A nanobody against acylphosphatase, one mutation at a time

The surface we are looking at belongs to an acylphosphatase from Desulfovibrionaceae. Our binder, a 125-residue nanobody, covers a helix and a neighboring strand, where hydrophobic side chains lie among charged ones.

The target: MIRSYHCVVTGKVQGVFFRAWVSDQAAALKLGGWTRNLDEGKVEVLMQGDETNIAEMRTRLLVGPPLSQVKDLKCEWIDYDTEHKAFEIR

The starting nanobody: EVQLVESGGGVVQPGGSLRLSCAASGFTFSNYGMYWYRQAAGIERELIAAITARGLPFYVDSVKGRFTISRDNSENTMYLQMNSLRAEDTGLYYCARDPPFDVPIGEGLEASFSWGQGTLVTVSS

All the structures and outcomes here are computed, and none comes from an experiment. Numbering is sequential along each chain, not an antibody scheme. Every mutation is in the binder, and each variant is compared with the working design, the best so far.

We begin in CDR3 with L109E, which is predicted to bind more weakly. Leucine rests against the target's Arg58, Leu62 and Leu73, its backbone hydrogen-bonded to Asp72 and Leu73. The glutamate variant cannot be placed reliably, plausibly because a charge suits those leucines poorly. Leucine stays.

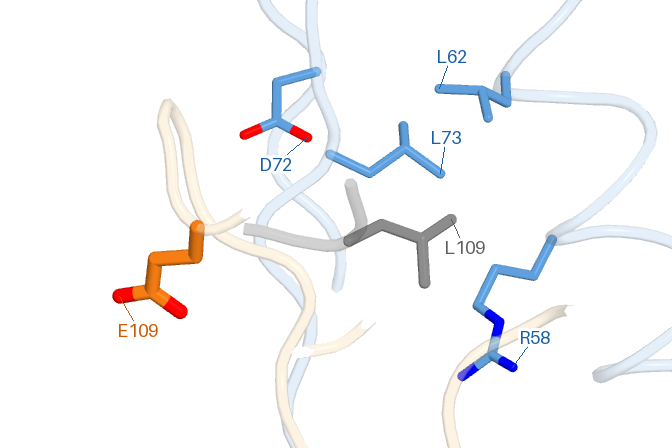
L109E laid onto the earlier pose, with the old side chain gray, the new one orange, and target Arg58, Leu62, Asp72 and Leu73 blue. Only one of the repeated predictions is pictured each time, with dashes for its possible hydrogen bonds; the text counts only contacts that most of the models share.

I105Y, also in CDR3, leaves the prediction about level. Isoleucine touches target Arg58 and Cys75 and pairs with the Cys75 backbone. Tyrosine trades that pairing for a hydrogen bond to Arg58 and contact with Leu73 and Lys74, perhaps an even exchange. We leave ties like this behind.

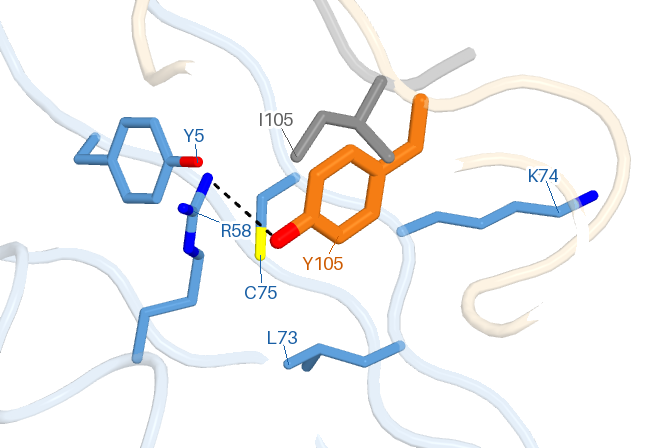
I105Y beside target Arg58, Leu73, Lys74 and Cys75.

In CDR2, T52H comes out far behind in the prediction. Threonine hydrogen-bonds to target Glu56 and fits against it and Thr59. With histidine there is no dependable pose, and its ring may be too bulky this close to the helix.

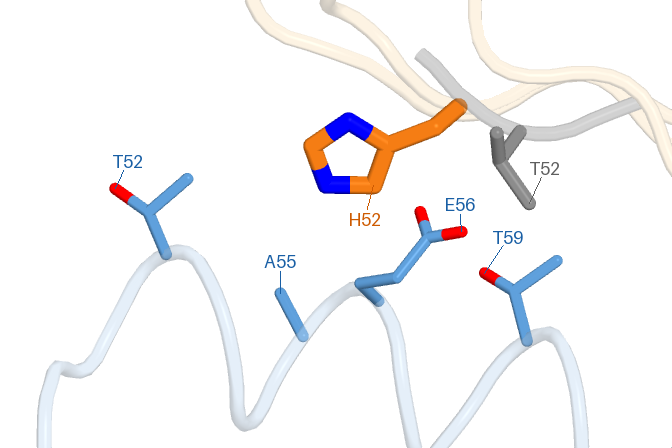
Binder T52H beside target Ala55, Glu56 and Thr59.

For P99E in CDR3, the predicted effect is negative. Proline's backbone hydrogen-bonds to target Arg58, while the variant's placement is uncertain. Proline's rigidity may hold the loop in shape for that bond.

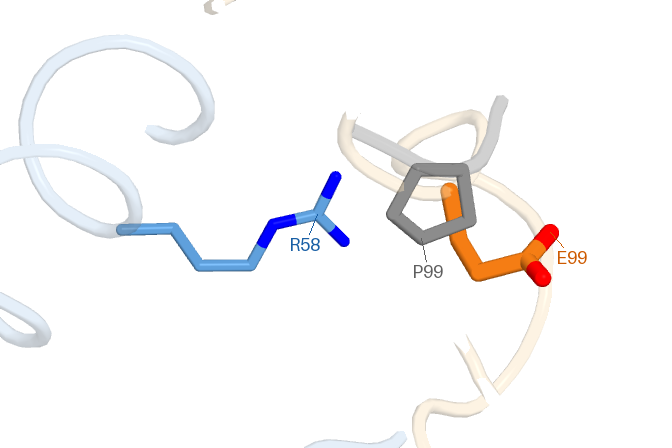
P99E beside target Arg58.

R54G in CDR2 makes little predicted difference. Arginine's hydrogen bond to target Asn53 and contact with Glu56 disappear, as does binder Thr52's bond to Glu56. Apparently some hydrogen bonds add little, perhaps because water can replace them.

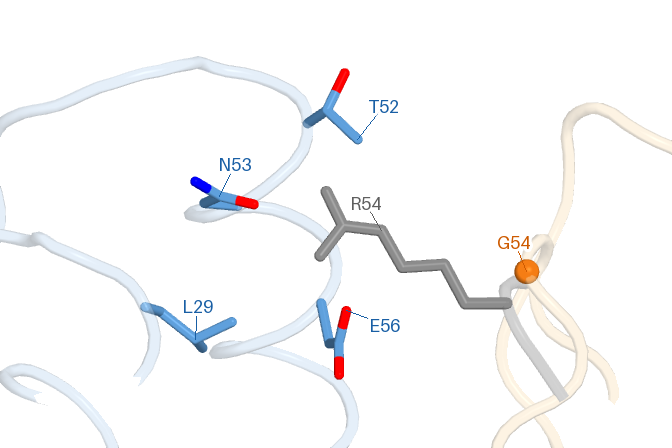
R54G beside target Asn53 and Glu56.

With T52N, the nanobody is less likely to bind, by the model. Threonine's fit against target Glu56 and Thr59 gives way to an unresolved pose. Asparagine can hydrogen-bond too, so polarity alone seems insufficient.

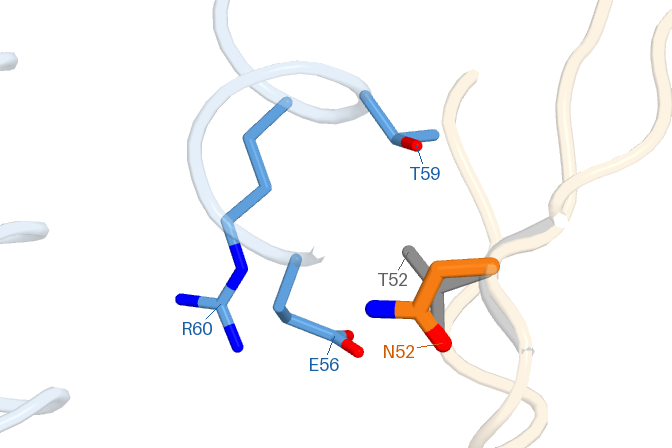
T52N laid onto the earlier pose, beside target Glu56, Thr59 and Arg60.

F101W in CDR3 is a predicted tie. Phenylalanine sits among target Tyr5, Glu51, Ile54, Ala55 and Trp77. Tryptophan loses Tyr5 and Ile54 but gains a backbone hydrogen bond to Trp77, which may compensate.

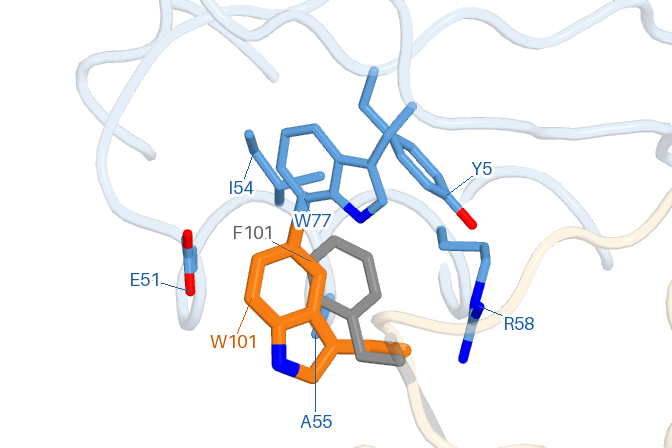
F101W among target Tyr5, Glu51, Ile54, Ala55 and Trp77.

F58L in CDR2 is predicted to bind much more tightly. Phenylalanine lies against Arg60 and Val63 on the target helix; leucine keeps both and adds Thr59. A smaller, branched side chain may settle better here, though that added contact hardly explains so large a gain. Leu58 enters the working design.

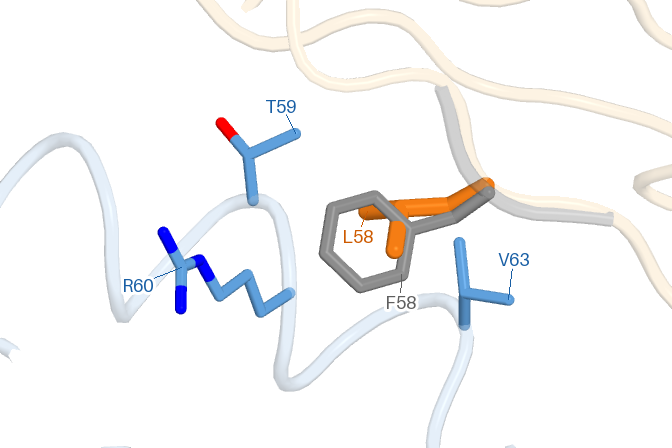
F58L beside target Thr59, Arg60 and Val63.

F101L comes out ahead in the prediction. Leucine retains the ring's neighbors, reaches target Arg58 and makes a backbone hydrogen bond to Trp77, although binder Leu58 loses touch with target Thr59. This largely hydrophobic pocket between helix and strands seems to fit leucine better than a flat ring. We carry Leu101 forward.

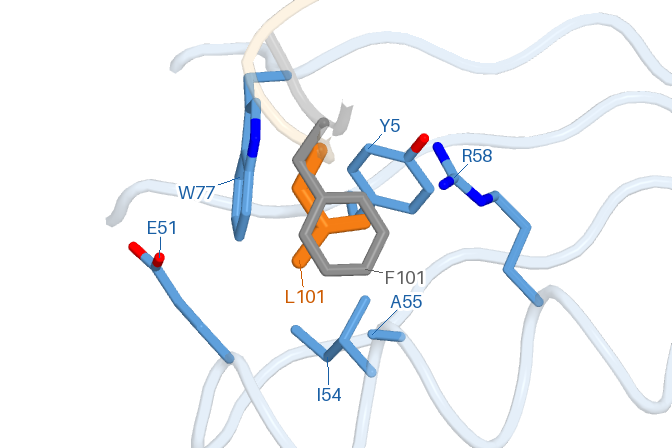
F101L among target Tyr5, Ile54, Ala55, Arg58 and Trp77.

E107R reverses a charge in CDR3, and the predicted effect is neutral. Glutamate only grazes target Asp72, and arginine finds no lasting partner, so charge probably matters little here.

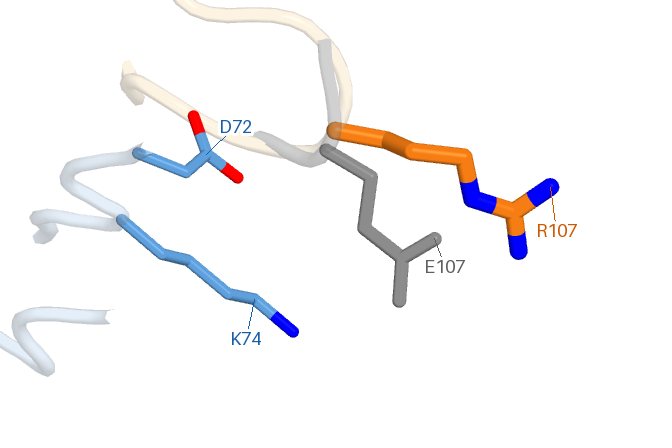
E107R near target Asp72 and Lys74.

In CDR1, G33A scarcely moves the prediction. Alanine rests on target Thr59, which glycine only brushes. Binder Tyr35 and Leu58 also gain interactions with Thr59, while binder Asp98 swaps its hydrogen bond there for a salt bridge to target Arg58. The extra contacts bring no evident benefit, and glycine stays.

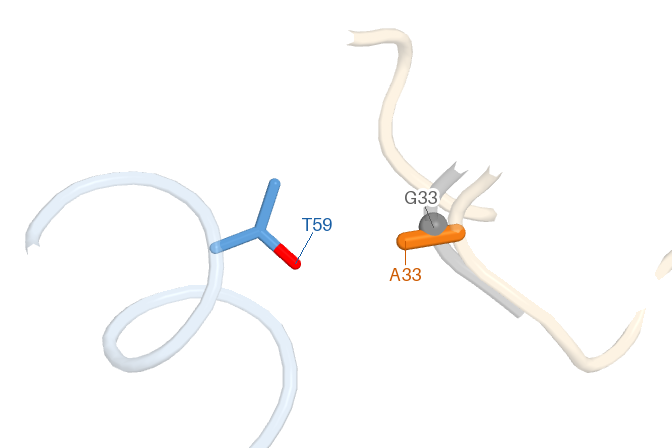
G33A beside target Thr59.

L109I makes binding more likely, by the model. In the current working design, leucine touches only target Leu62. Isoleucine instead lies against Leu73 and hydrogen-bonds through its backbone to Asp72. Nearby, binder Tyr35 replaces Asp98 in bonding to target Thr59, and binder Leu58 regains contact there. Branching near the backbone may steady the loop along the target strand. Ile109 joins Leu58 and Leu101.

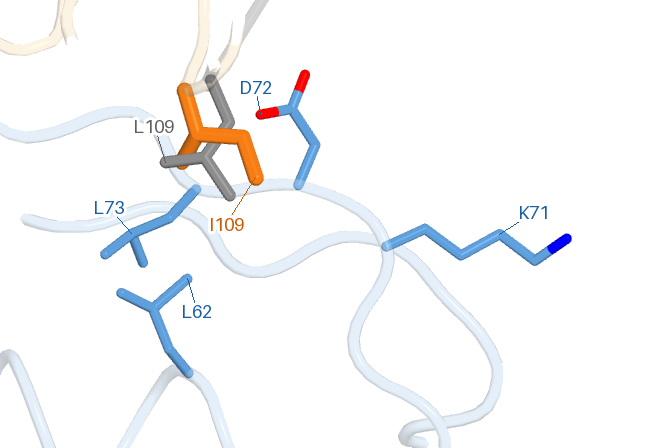
L109I beside target Leu62, Asp72 and Leu73.

I105V is predicted to bind about as tightly as the working design. Valine gives up target Arg58, Leu73 and Lys74 but keeps Cys75 and the backbone pairing. Binder Pro99 and Ile109 pick up contact with Arg58 as binder Asp98 loses it, possibly cushioning the change.

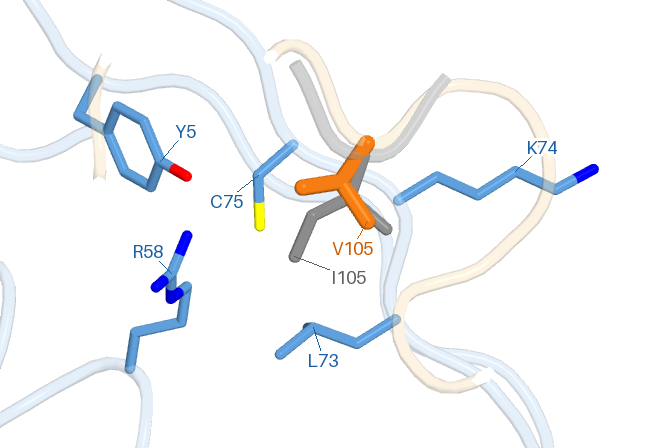
I105V beside target Arg58, Leu73, Lys74 and Cys75.

Next door, G106N comes out even in the prediction. Both glycine and asparagine merely skim target Lys74 and Cys75, suggesting a position at the margin of the interface.

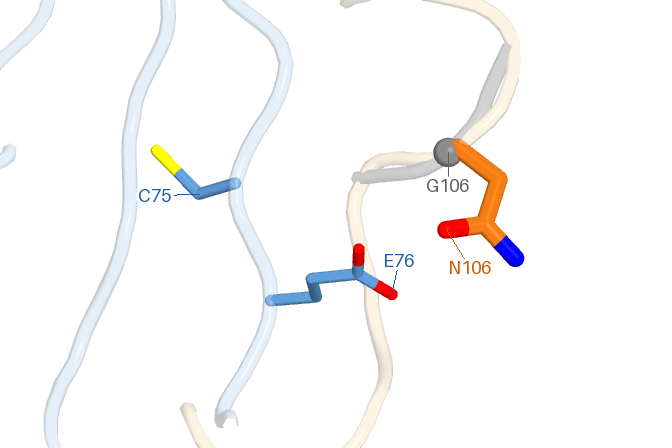
G106N near target Cys75 and Glu76.

L101F restores the original ring, and the predicted effect is negative. Phenylalanine keeps most of leucine's contacts, including the backbone bond to target Trp77, but no longer nestles against that residue. This suggests that leucine's advantage lies in side-chain fit more than in the hydrogen bond. We keep Leu101.

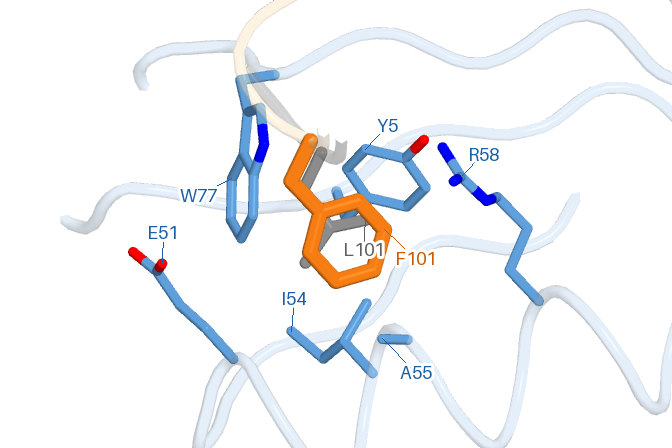
L101F among target Tyr5, Ile54, Ala55, Arg58 and Trp77.

T52Q is predicted to bind more weakly. Glutamine bonds to the backbone of target Glu56 but loses Thr59, and binder Arg54 lets go of target Asn53 and Glu56. Histidine, asparagine and glutamine are all larger than threonine, so limited room could explain each result.

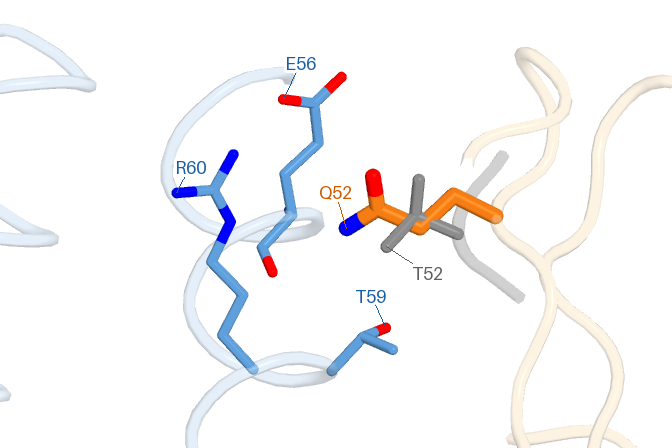
T52Q beside target Glu56, Thr59 and Arg60.

For P104I in CDR3, the prediction holds steady. Isoleucine leans on target Glu76 just as proline does, so the proline ring seems dispensable here.

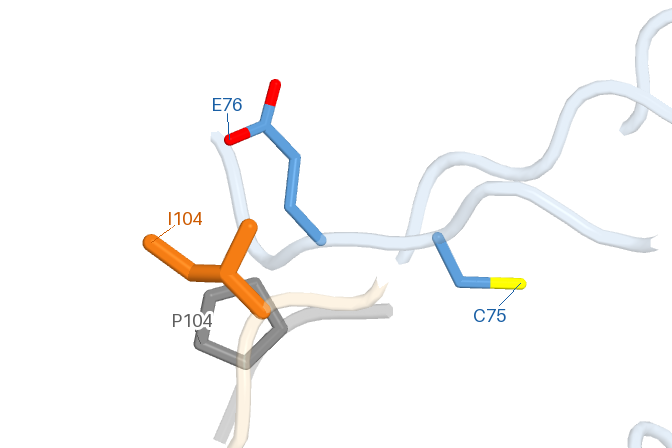
P104I beside target Cys75 and Glu76.

I105W is about as likely to bind, by the model. Tryptophan keeps isoleucine's contacts and extends to target Leu62, but binder residues 101, 104 and 109 lose target Ile54, Glu76 and Leu73, respectively. Gains and losses may cancel.

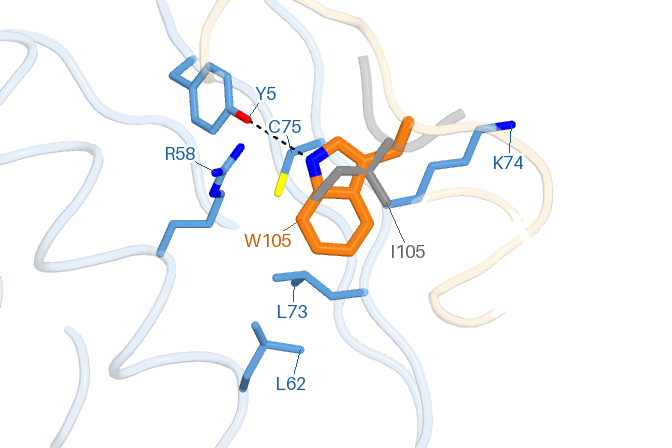
I105W beside target Arg58, Leu62, Leu73, Lys74 and Cys75.

P104K has no clear predicted effect. Lysine keeps proline's contact with target Glu76 and adds a salt bridge, while binder Leu58 and Ile105 slip from target Thr59 and Leu73. Surface salt bridges often barely repay the cost of shedding water, which may apply here.

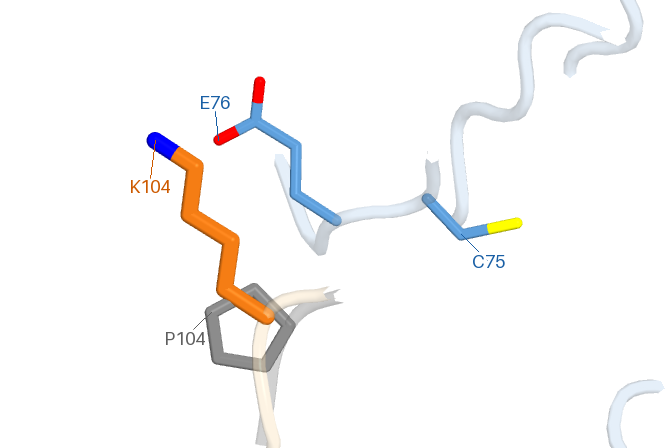
P104K beside target Cys75 and Glu76.

The best design overall therefore carries F58L, F101L and L109I. It comes out far ahead of the start in the prediction, with a confidently modelled interface.

Its sequence: EVQLVESGGGVVQPGGSLRLSCAASGFTFSNYGMYWYRQAAGIERELIAAITARGLPLYVDSVKGRFTISRDNSENTMYLQMNSLRAEDTGLYYCARDPPLDVPIGEGIEASFSWGQGTLVTVSS

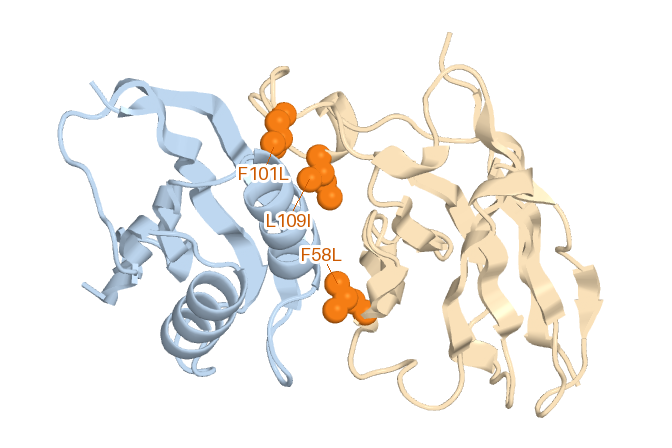
The whole complex, target pale blue and binder pale orange, with the side chains from F58L, F101L and L109I as orange spheres.

So what does this target want? The predictions favor branched, aliphatic side chains at three binder positions: Leu58 against the target helix at Thr59, Arg60 and Val63; Leu101 in the pocket lined by Tyr5, Ile54, Ala55 and Trp77; and Ile109 along the strand at Asp72 and Leu73. They also favor keeping the binder's compact Thr52 and rigid Pro99. Binder Tyr35, Leu47 and Phe113 cover target Leu62, and binder Asp98 pairs with target Arg58, though no variant tests these.

The predictions argue against larger polar residues at binder position 52, glutamate at 99 or 109, and aromatic rings in place of leucine at 58 or 101. Positions 33, 54 and 104 through 107 tolerate the mutations tried, but extra bulk or charge there earns nothing clear. On this surface, the predicted gains come from changing the shape of side chains that are already hydrophobic.